The surface this binder covered was a patch of strand and helix, with hydrophobic side chains in the middle and charged loops around the edge. It belonged to our target, a Tim44-like domain-containing protein from Alphaproteobacteria.

The target sequence: MNDKSFSEESFLKGAKKAFKIIVSSYKENNINEARNLLSPKVFDAFQGETSLGGNNLKSFQITELKASVIKIEVIKKIAKIKVLFESSQRSLFEKKTETLNVKDIWTFEKIIESNNPNWVLAEVTTE

The starting design, a helical minibinder of 83 residues: SRELTKEEKQAQMHEIGIMQKVLDSKDAEKAQEIFKSYYPNLSEESKERLKKNFEEMLEYFKEDEENYKSIVEIAEKVLEVYN

Modelled complex:
Amino acid sequence: MNDKSFSEESFLKGAKKAFKIIVSSYKENNINEARNLLSPKVFDAFQGETSLGGNNLKSFQITELKASVIKIEVIKKIAKIKVLFESSQRSLFEKKTETLNVKDIWTFEKIIESNNPNWVLAEVTTE
Amino acid sequence: SRELTKEEKQAQMHEIGIMQKVLDSKDAEKAQEIFKSYYPNLSEESKERLKKNFEEMLEYFKEDEENYKSIVEIAEKVLEVYN
Repeated sequence: MNDKSFSEESFLKGAKKAFKIIVSSYKENNINEARNLLSPKVFDAFQGETSLGGNNLKSFQITELKASVIKIEVIKKIAKIKVLFESSQRSLFEKKTETLNVKDIWTFEKIIESNNPNWVLAEVTTE
Repeated sequence: SRELTKEEKQAQMHEIGIMQKVLDSKDAEKAQEIFKSYYPNLSEESKERLKKNFEEMLEYFKEDEENYKSIVEIAEKVLEVYN
């Protein structure tokens, strides 16, 4: 089989899709939509923030999204890929529109031997 | 803190893919054959990283071999390729 299917480009295609789903679900107070993309620890953290937060957000859109791999490591049987996301995010509130340029550093993990082929977001860090 | 080159990222992604295929075989003889199919075309750096990864797997999981027999046997057979 051709091994080009797992490359930085193919991985980032999936990572960008996950980013859009996770961020939109978080902003729209519906993190359960993204549960299968999150480790239990990250899900619990996001769910806690969603429960405490309220806002009058009417719509949310990611208007620009760039992603790059900044670190790769394997520890035992866990592959970890750290990704820098650079996005422009537009939020429409009842009385105003906000556009922000945001940098996010996310670590995706996968158990290499696992029957579950999916990468999950396992750490969110800022630098 | 050192920035990875495009070539380094590609190599390390490829290595993850190899480890996944090797471990997913769930059979030490098959795992060795899979690894042998990649081995001649790997750079010396990739060979060394993969060797270290399998050595660390073996050392870690051998402490509880009864529960991790497949991983232990696969790592042992893969490491034979380096001999």

Every structure and outcome here came from computing and assessing modelled interfaces, with nothing measured.

## Positions 9, 12 and 53

The first mutant had tyrosine in place of Lys9 and valine in place of both Gln12 and Asn53. Lys9 had formed a salt bridge with target Glu8 and a hydrogen bond to the Val69 backbone, while the other two touched target Ile72 and Val74, respectively. The predicted effect on binding was severely detrimental. No reliable pose emerged, so the loss of lysine's bonds was only a suspect.

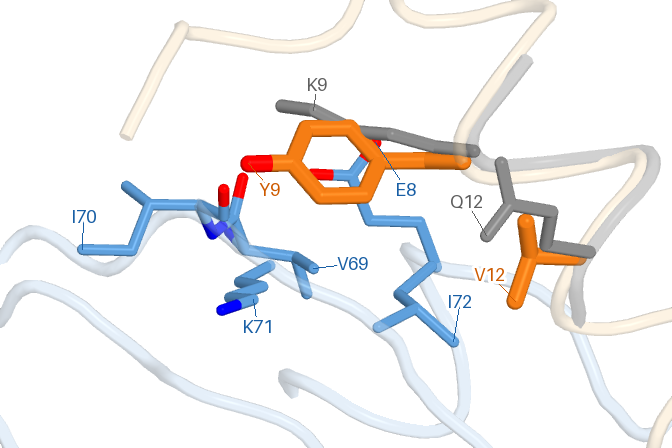
Tyrosine in place of Lys9 and valine in place of Gln12, overlaid on the earlier pose, with old side chains gray, new ones orange, and target residues including Glu8 and Ile72 blue. The close-ups each come from a single predicted structure, whose polar contacts are dashed; the description keeps to bonds found in a majority of the models.

## Position 16

Next came methionine in place of Ile16, which lay on the first helix against target Phe6, Val74 and Ala79. Predicted affinity fell below the baseline, still the starting design. Methionine left Val74 for target Ile81 and Trp119, and binder Lys26 lost its salt bridge to target Glu113. The longer side chain may have shifted the helix.

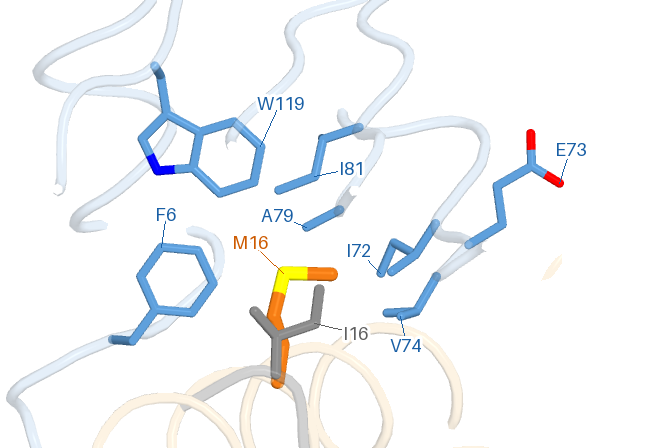
Methionine in place of Ile16, near target Phe6, Val74 and Trp119.

## Positions 16, 21 and 71

This mutant combined arginine in place of Ile16, glutamate in place of Lys21 and valine in place of Ile71. Ile16 had occupied the hydrophobic patch, Lys21 paired with target Asp3, and Ile71 grazed target Lys77. Together, the mutations were predicted to impair binding greatly. The model found no dependable pose; buried charge or repulsion from Asp3 could have contributed.

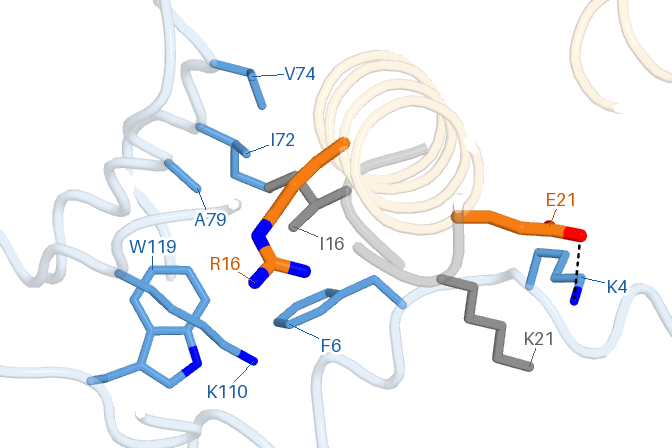
Arginine in place of Ile16 and glutamate in place of Lys21, with target Lys4, Phe6 and Val74.

## Positions 24 and 38

Then we had glutamine in place of Asp24, which brushed target Ile112 and Glu113, and glutamate in place of Tyr38, which hydrogen-bonded to target Asp3. The computed verdict was strongly favorable, and this became the baseline. Gln24 rested on target Glu113 and bonded to the Ser114 backbone, while Glu38 made no lasting contact. Removing a negative charge beside Glu113 plausibly helped, though neither mutation was tested alone.

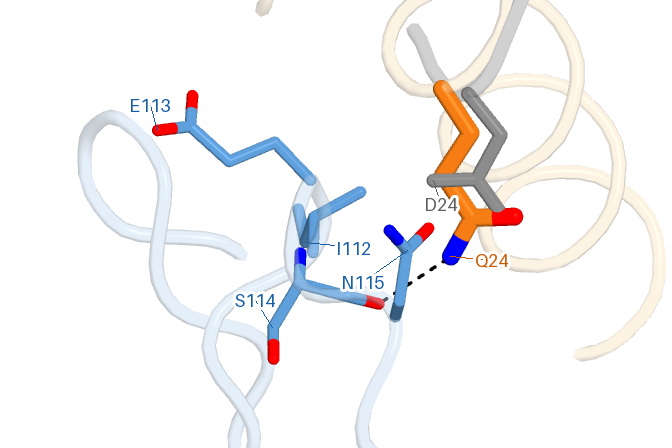
Glutamine in place of Asp24, beside target Glu113 and Ser114.

## Positions 24, 53 and 61

Aspartate in place of Gln24 came with glutamate in place of Asn53 and tryptophan in place of Phe61. On the target, Gln24 had held Glu113 and Ser114, Asn53 touched Val74, and Phe61 met Lys76 and Lys77. The modelled effect on binding was highly detrimental, leaving no trustworthy pose. Renewed repulsion from Glu113 was one possible cause.

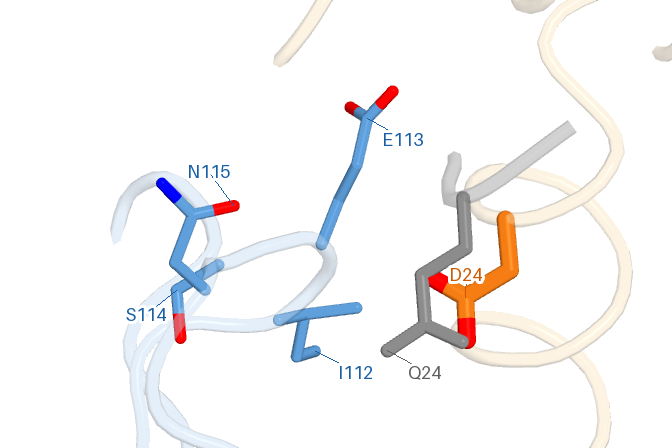
Aspartate in place of Gln24, beside target Glu113 and Ser114.

## Position 71

On the binder's fourth helix, serine went in place of Ile71, which by now leaned on target Glu113. Expected affinity rose above the baseline, and the mutation was kept. Serine itself hardly reached Glu113, but binder Gln24 gained a hydrogen bond to the backbone of target Ile112. A smaller side chain perhaps let that loop settle closer.

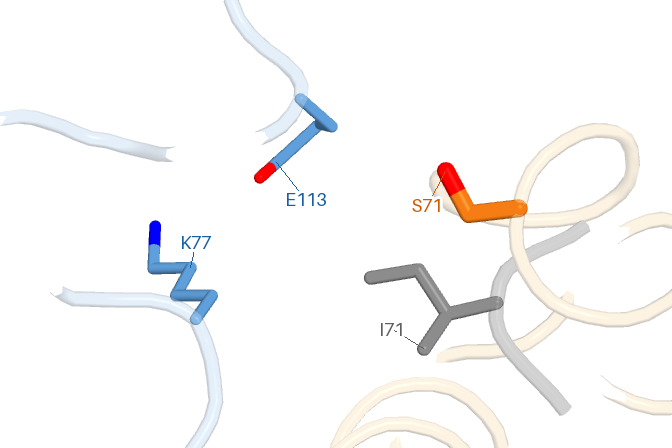
Serine in place of Ile71, with target Lys77 and Glu113.

## Positions 3, 13 and 20

Here we had proline in place of Glu3, phenylalanine in place of Met13 and methionine in place of Gln20. Glu3 had no stable partner, Met13 sat among target Phe6, Phe11, Val69, Ile72 and Ile81, and Gln20 hydrogen-bonded to target Lys110. The set was predicted to improve binding, and all three joined the baseline. Phe13 kept the same neighbors, Met20 lay against target Phe6 and Lys110, and Pro3 stayed clear. Fuller hydrophobic packing seemed likely, but no single mutation could take the credit.

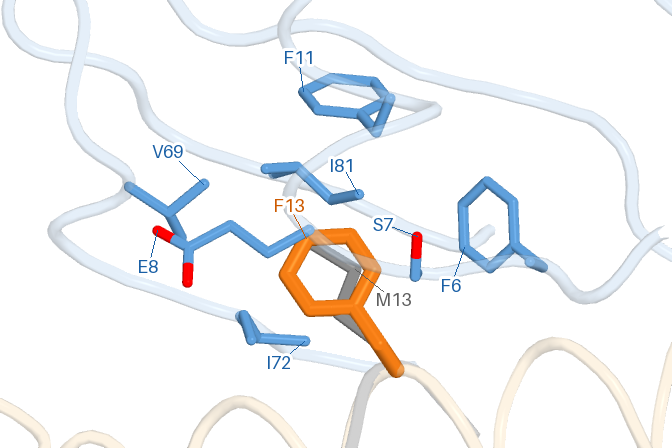
Phenylalanine in place of Met13, among target Phe6, Phe11, Ile72 and Ile81.

## Positions 21 and 23

Tyrosine in place of Lys21, now without a steady partner, accompanied tryptophan in place of Leu23, which touched target Glu113. The computed call was strongly unfavorable. Tyr21 reached target Asp3 and Trp23 added target Ile112, but binder Gln24 lost its packing on that loop. The bulky tryptophan may have crowded its neighbor.

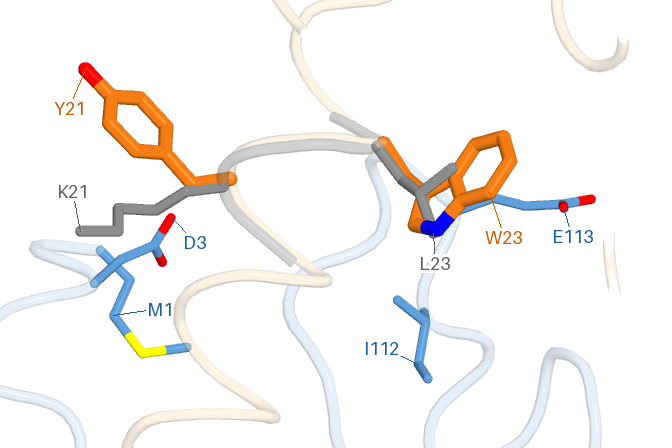
Tryptophan in place of Leu23 and tyrosine in place of Lys21, with target Asp3, Ile112 and Glu113.

## Position 16 again

Leucine went in place of Ile16, still against target Phe6, Val74 and Ala79. The predicted effect on binding was neutral, so isoleucine stayed. Leucine traded Val74 for target Ile112 and Trp119. Methionine had also left Val74, so that loss alone was unlikely to explain its poorer result; a compact, branched shape may have mattered more.

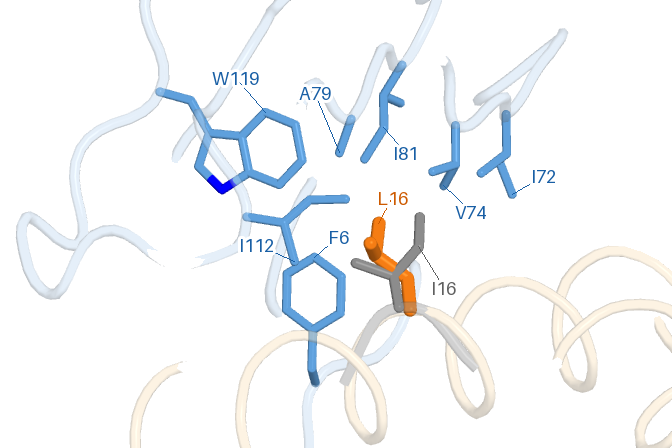
Leucine in place of Ile16, near target Phe6, Val74 and Trp119.

## Position 71 again

Next was histidine in place of Ser71, which just skimmed target Glu113. Computed affinity stood level with the baseline, and serine remained. Histidine lay against Glu113 and binder Met20 reached target Ile112, while binder Lys26 lost its bond to the Glu113 backbone. These changes may have cancelled out.

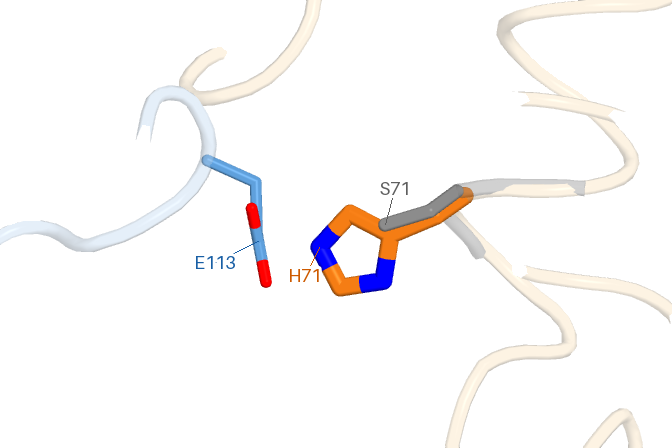
Histidine in place of Ser71, beside target Glu113.

## Positions 26 and 57

This mutant had glycine in place of Lys26, which bonded to the backbone of target Glu113, and alanine in place of Met57, which rested on target Lys76 and Lys77. The pair probably made no difference to predicted binding and was not kept. Gly26 lost contact and Ala57 only grazed Lys76, suggesting that the original contacts were dispensable.

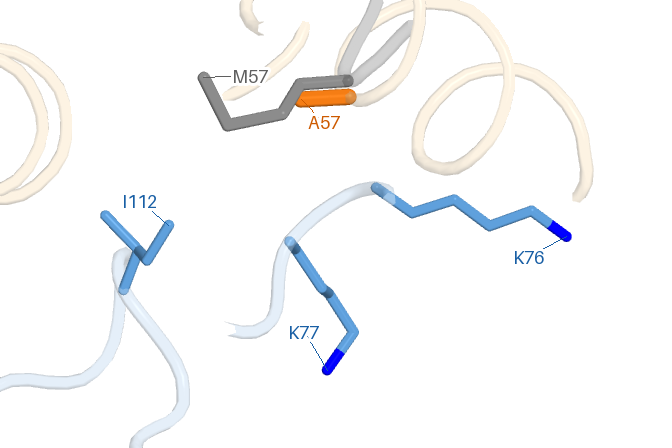
Alanine in place of Met57, near target Lys76 and Lys77.

## Positions 23 and 57

Tyrosine in place of Leu23, next to target Glu113, came with histidine in place of Met57, next to target Lys76 and Lys77. The prediction for binding came back unfavorable. Tyr23 added target Ile112 and His57 bonded to the Lys76 backbone, yet binder Gln24 lost both its hydrogen bonds. Once again, a large ring at position 23 may have disturbed it.

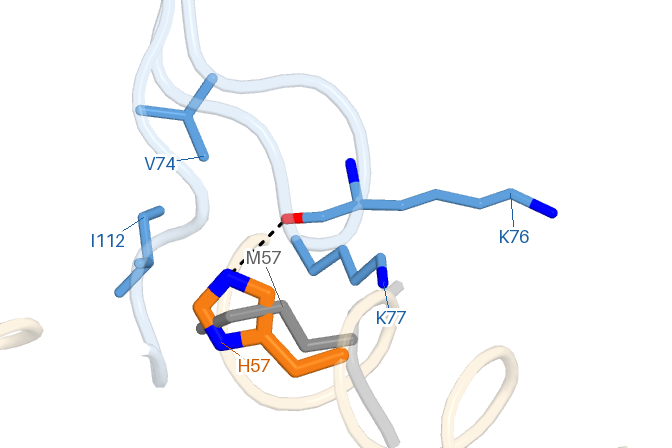
Histidine in place of Met57, near target Val74, Lys76 and Lys77.

## Position 13

Arginine went in place of Phe13, in the pocket lined by target Phe6, Phe11, Val69, Ile72 and Ile81. The expected effect on binding was sharply detrimental. No convincing pose remained, presumably because these nonpolar walls could not accommodate a charge.

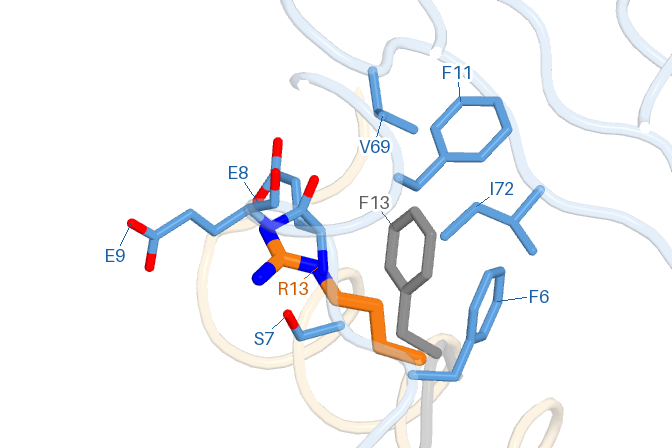
Arginine in place of Phe13, overlaid on the earlier pose near target Phe6, Phe11 and Ile72.

## Positions 13, 16 and 56

Then came alanine in place of Phe13, phenylalanine in place of Ile16 and asparagine in place of Glu56. The first two had shared target Phe6, while Glu56 brushed target Val74 and Lys76. Predicted affinity stood far below the baseline, and the pose was uncertain. One pocket may have been emptied and the other overfilled.

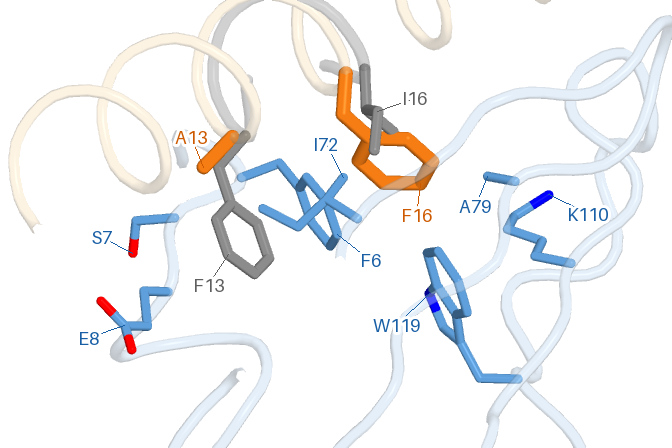
Alanine in place of Phe13 and phenylalanine in place of Ile16, overlaid on the earlier pose near target Phe6, Ile72 and Ala79.

## Position 4

Methionine went in place of Leu4, a loop residue lying on target Lys71 and Ile72. It was predicted to leave binding about the same, and the baseline held. Methionine kept both contacts, so either hydrophobic side chain apparently served.

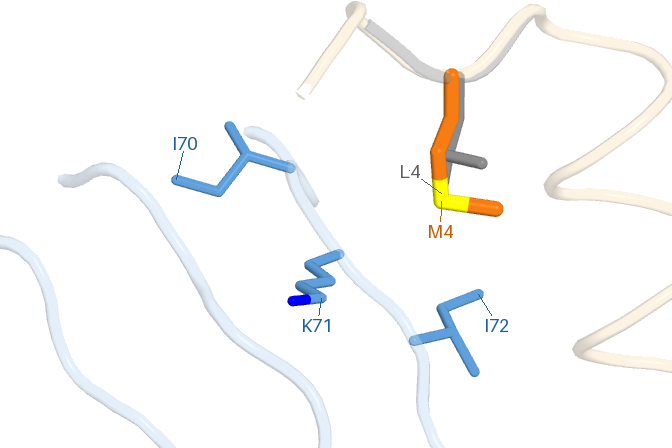
Methionine in place of Leu4, beside target Lys71 and Ile72.

## Position 68

On the fourth helix, isoleucine went in place of Tyr68, which hydrogen-bonded to target Lys77. The computed verdict on binding was strongly unfavorable. Isoleucine made no lasting contact, and binder Met57 and Phe61 lost touch with target Lys77 and Glu113, respectively. Tyrosine's reach and hydroxyl group may have organized this edge.

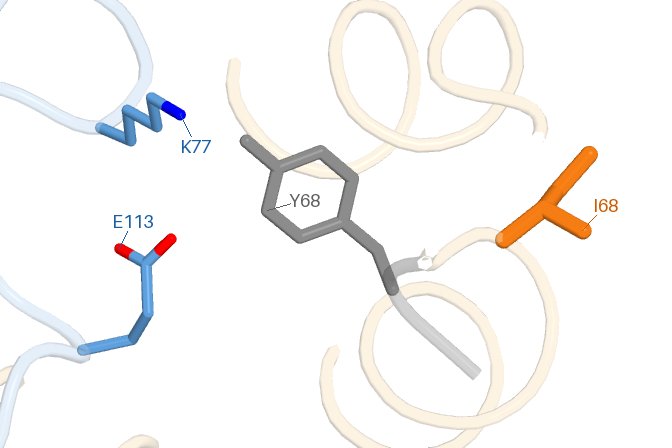
Isoleucine in place of Tyr68, with target Lys77 and Glu113.

## What the predictions favored

The best design carried Pro3, Phe13, Met20, Gln24, Glu38 and Ser71, and was predicted to bind far better than the start, with a confidently modelled interface.

Its sequence: SRPLTKEEKQAQFHEIGIMMKVLQSKDAEKAQEIFKSEYPNLSEESKERLKKNFEEMLEYFKEDEENYKSSVEIAEKVLEVYN

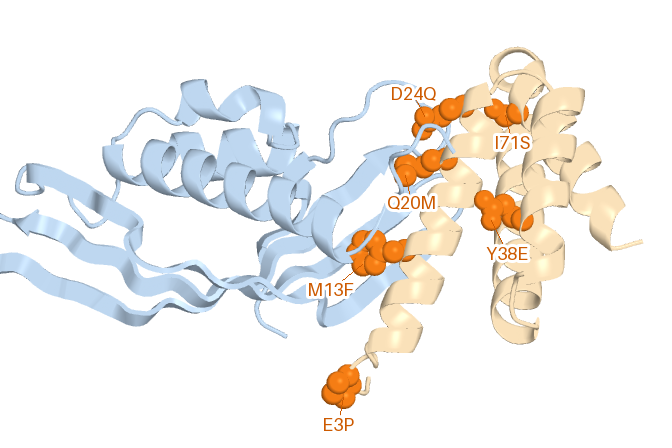
The final complex, with the target pale blue, the binder pale orange and side chains changed from the start as orange spheres.

So what did this target want? The predictions favored a hydrophobic face on the binder's first helix, with a large nonpolar residue at 13 and isoleucine or leucine at 16, accompanied in the best design by methionine at 20. Around it they favored polar anchors: neutral Gln24 bonding to the backbone of target Ile112 and Ser114, Tyr68 reaching target Lys77 and, less certainly, Lys9 pairing with target Glu8. At binder position 71, serine did better than isoleucine and histidine matched serine, suggesting that polarity counted more than size. Positions 4, 26 and 57 tolerated some change.

The predictions argued against charge in the hydrophobic patch and, from combined mutations only, against an acid at 24 or a large ring at 23, where added contacts came with a loosened hold by Gln24.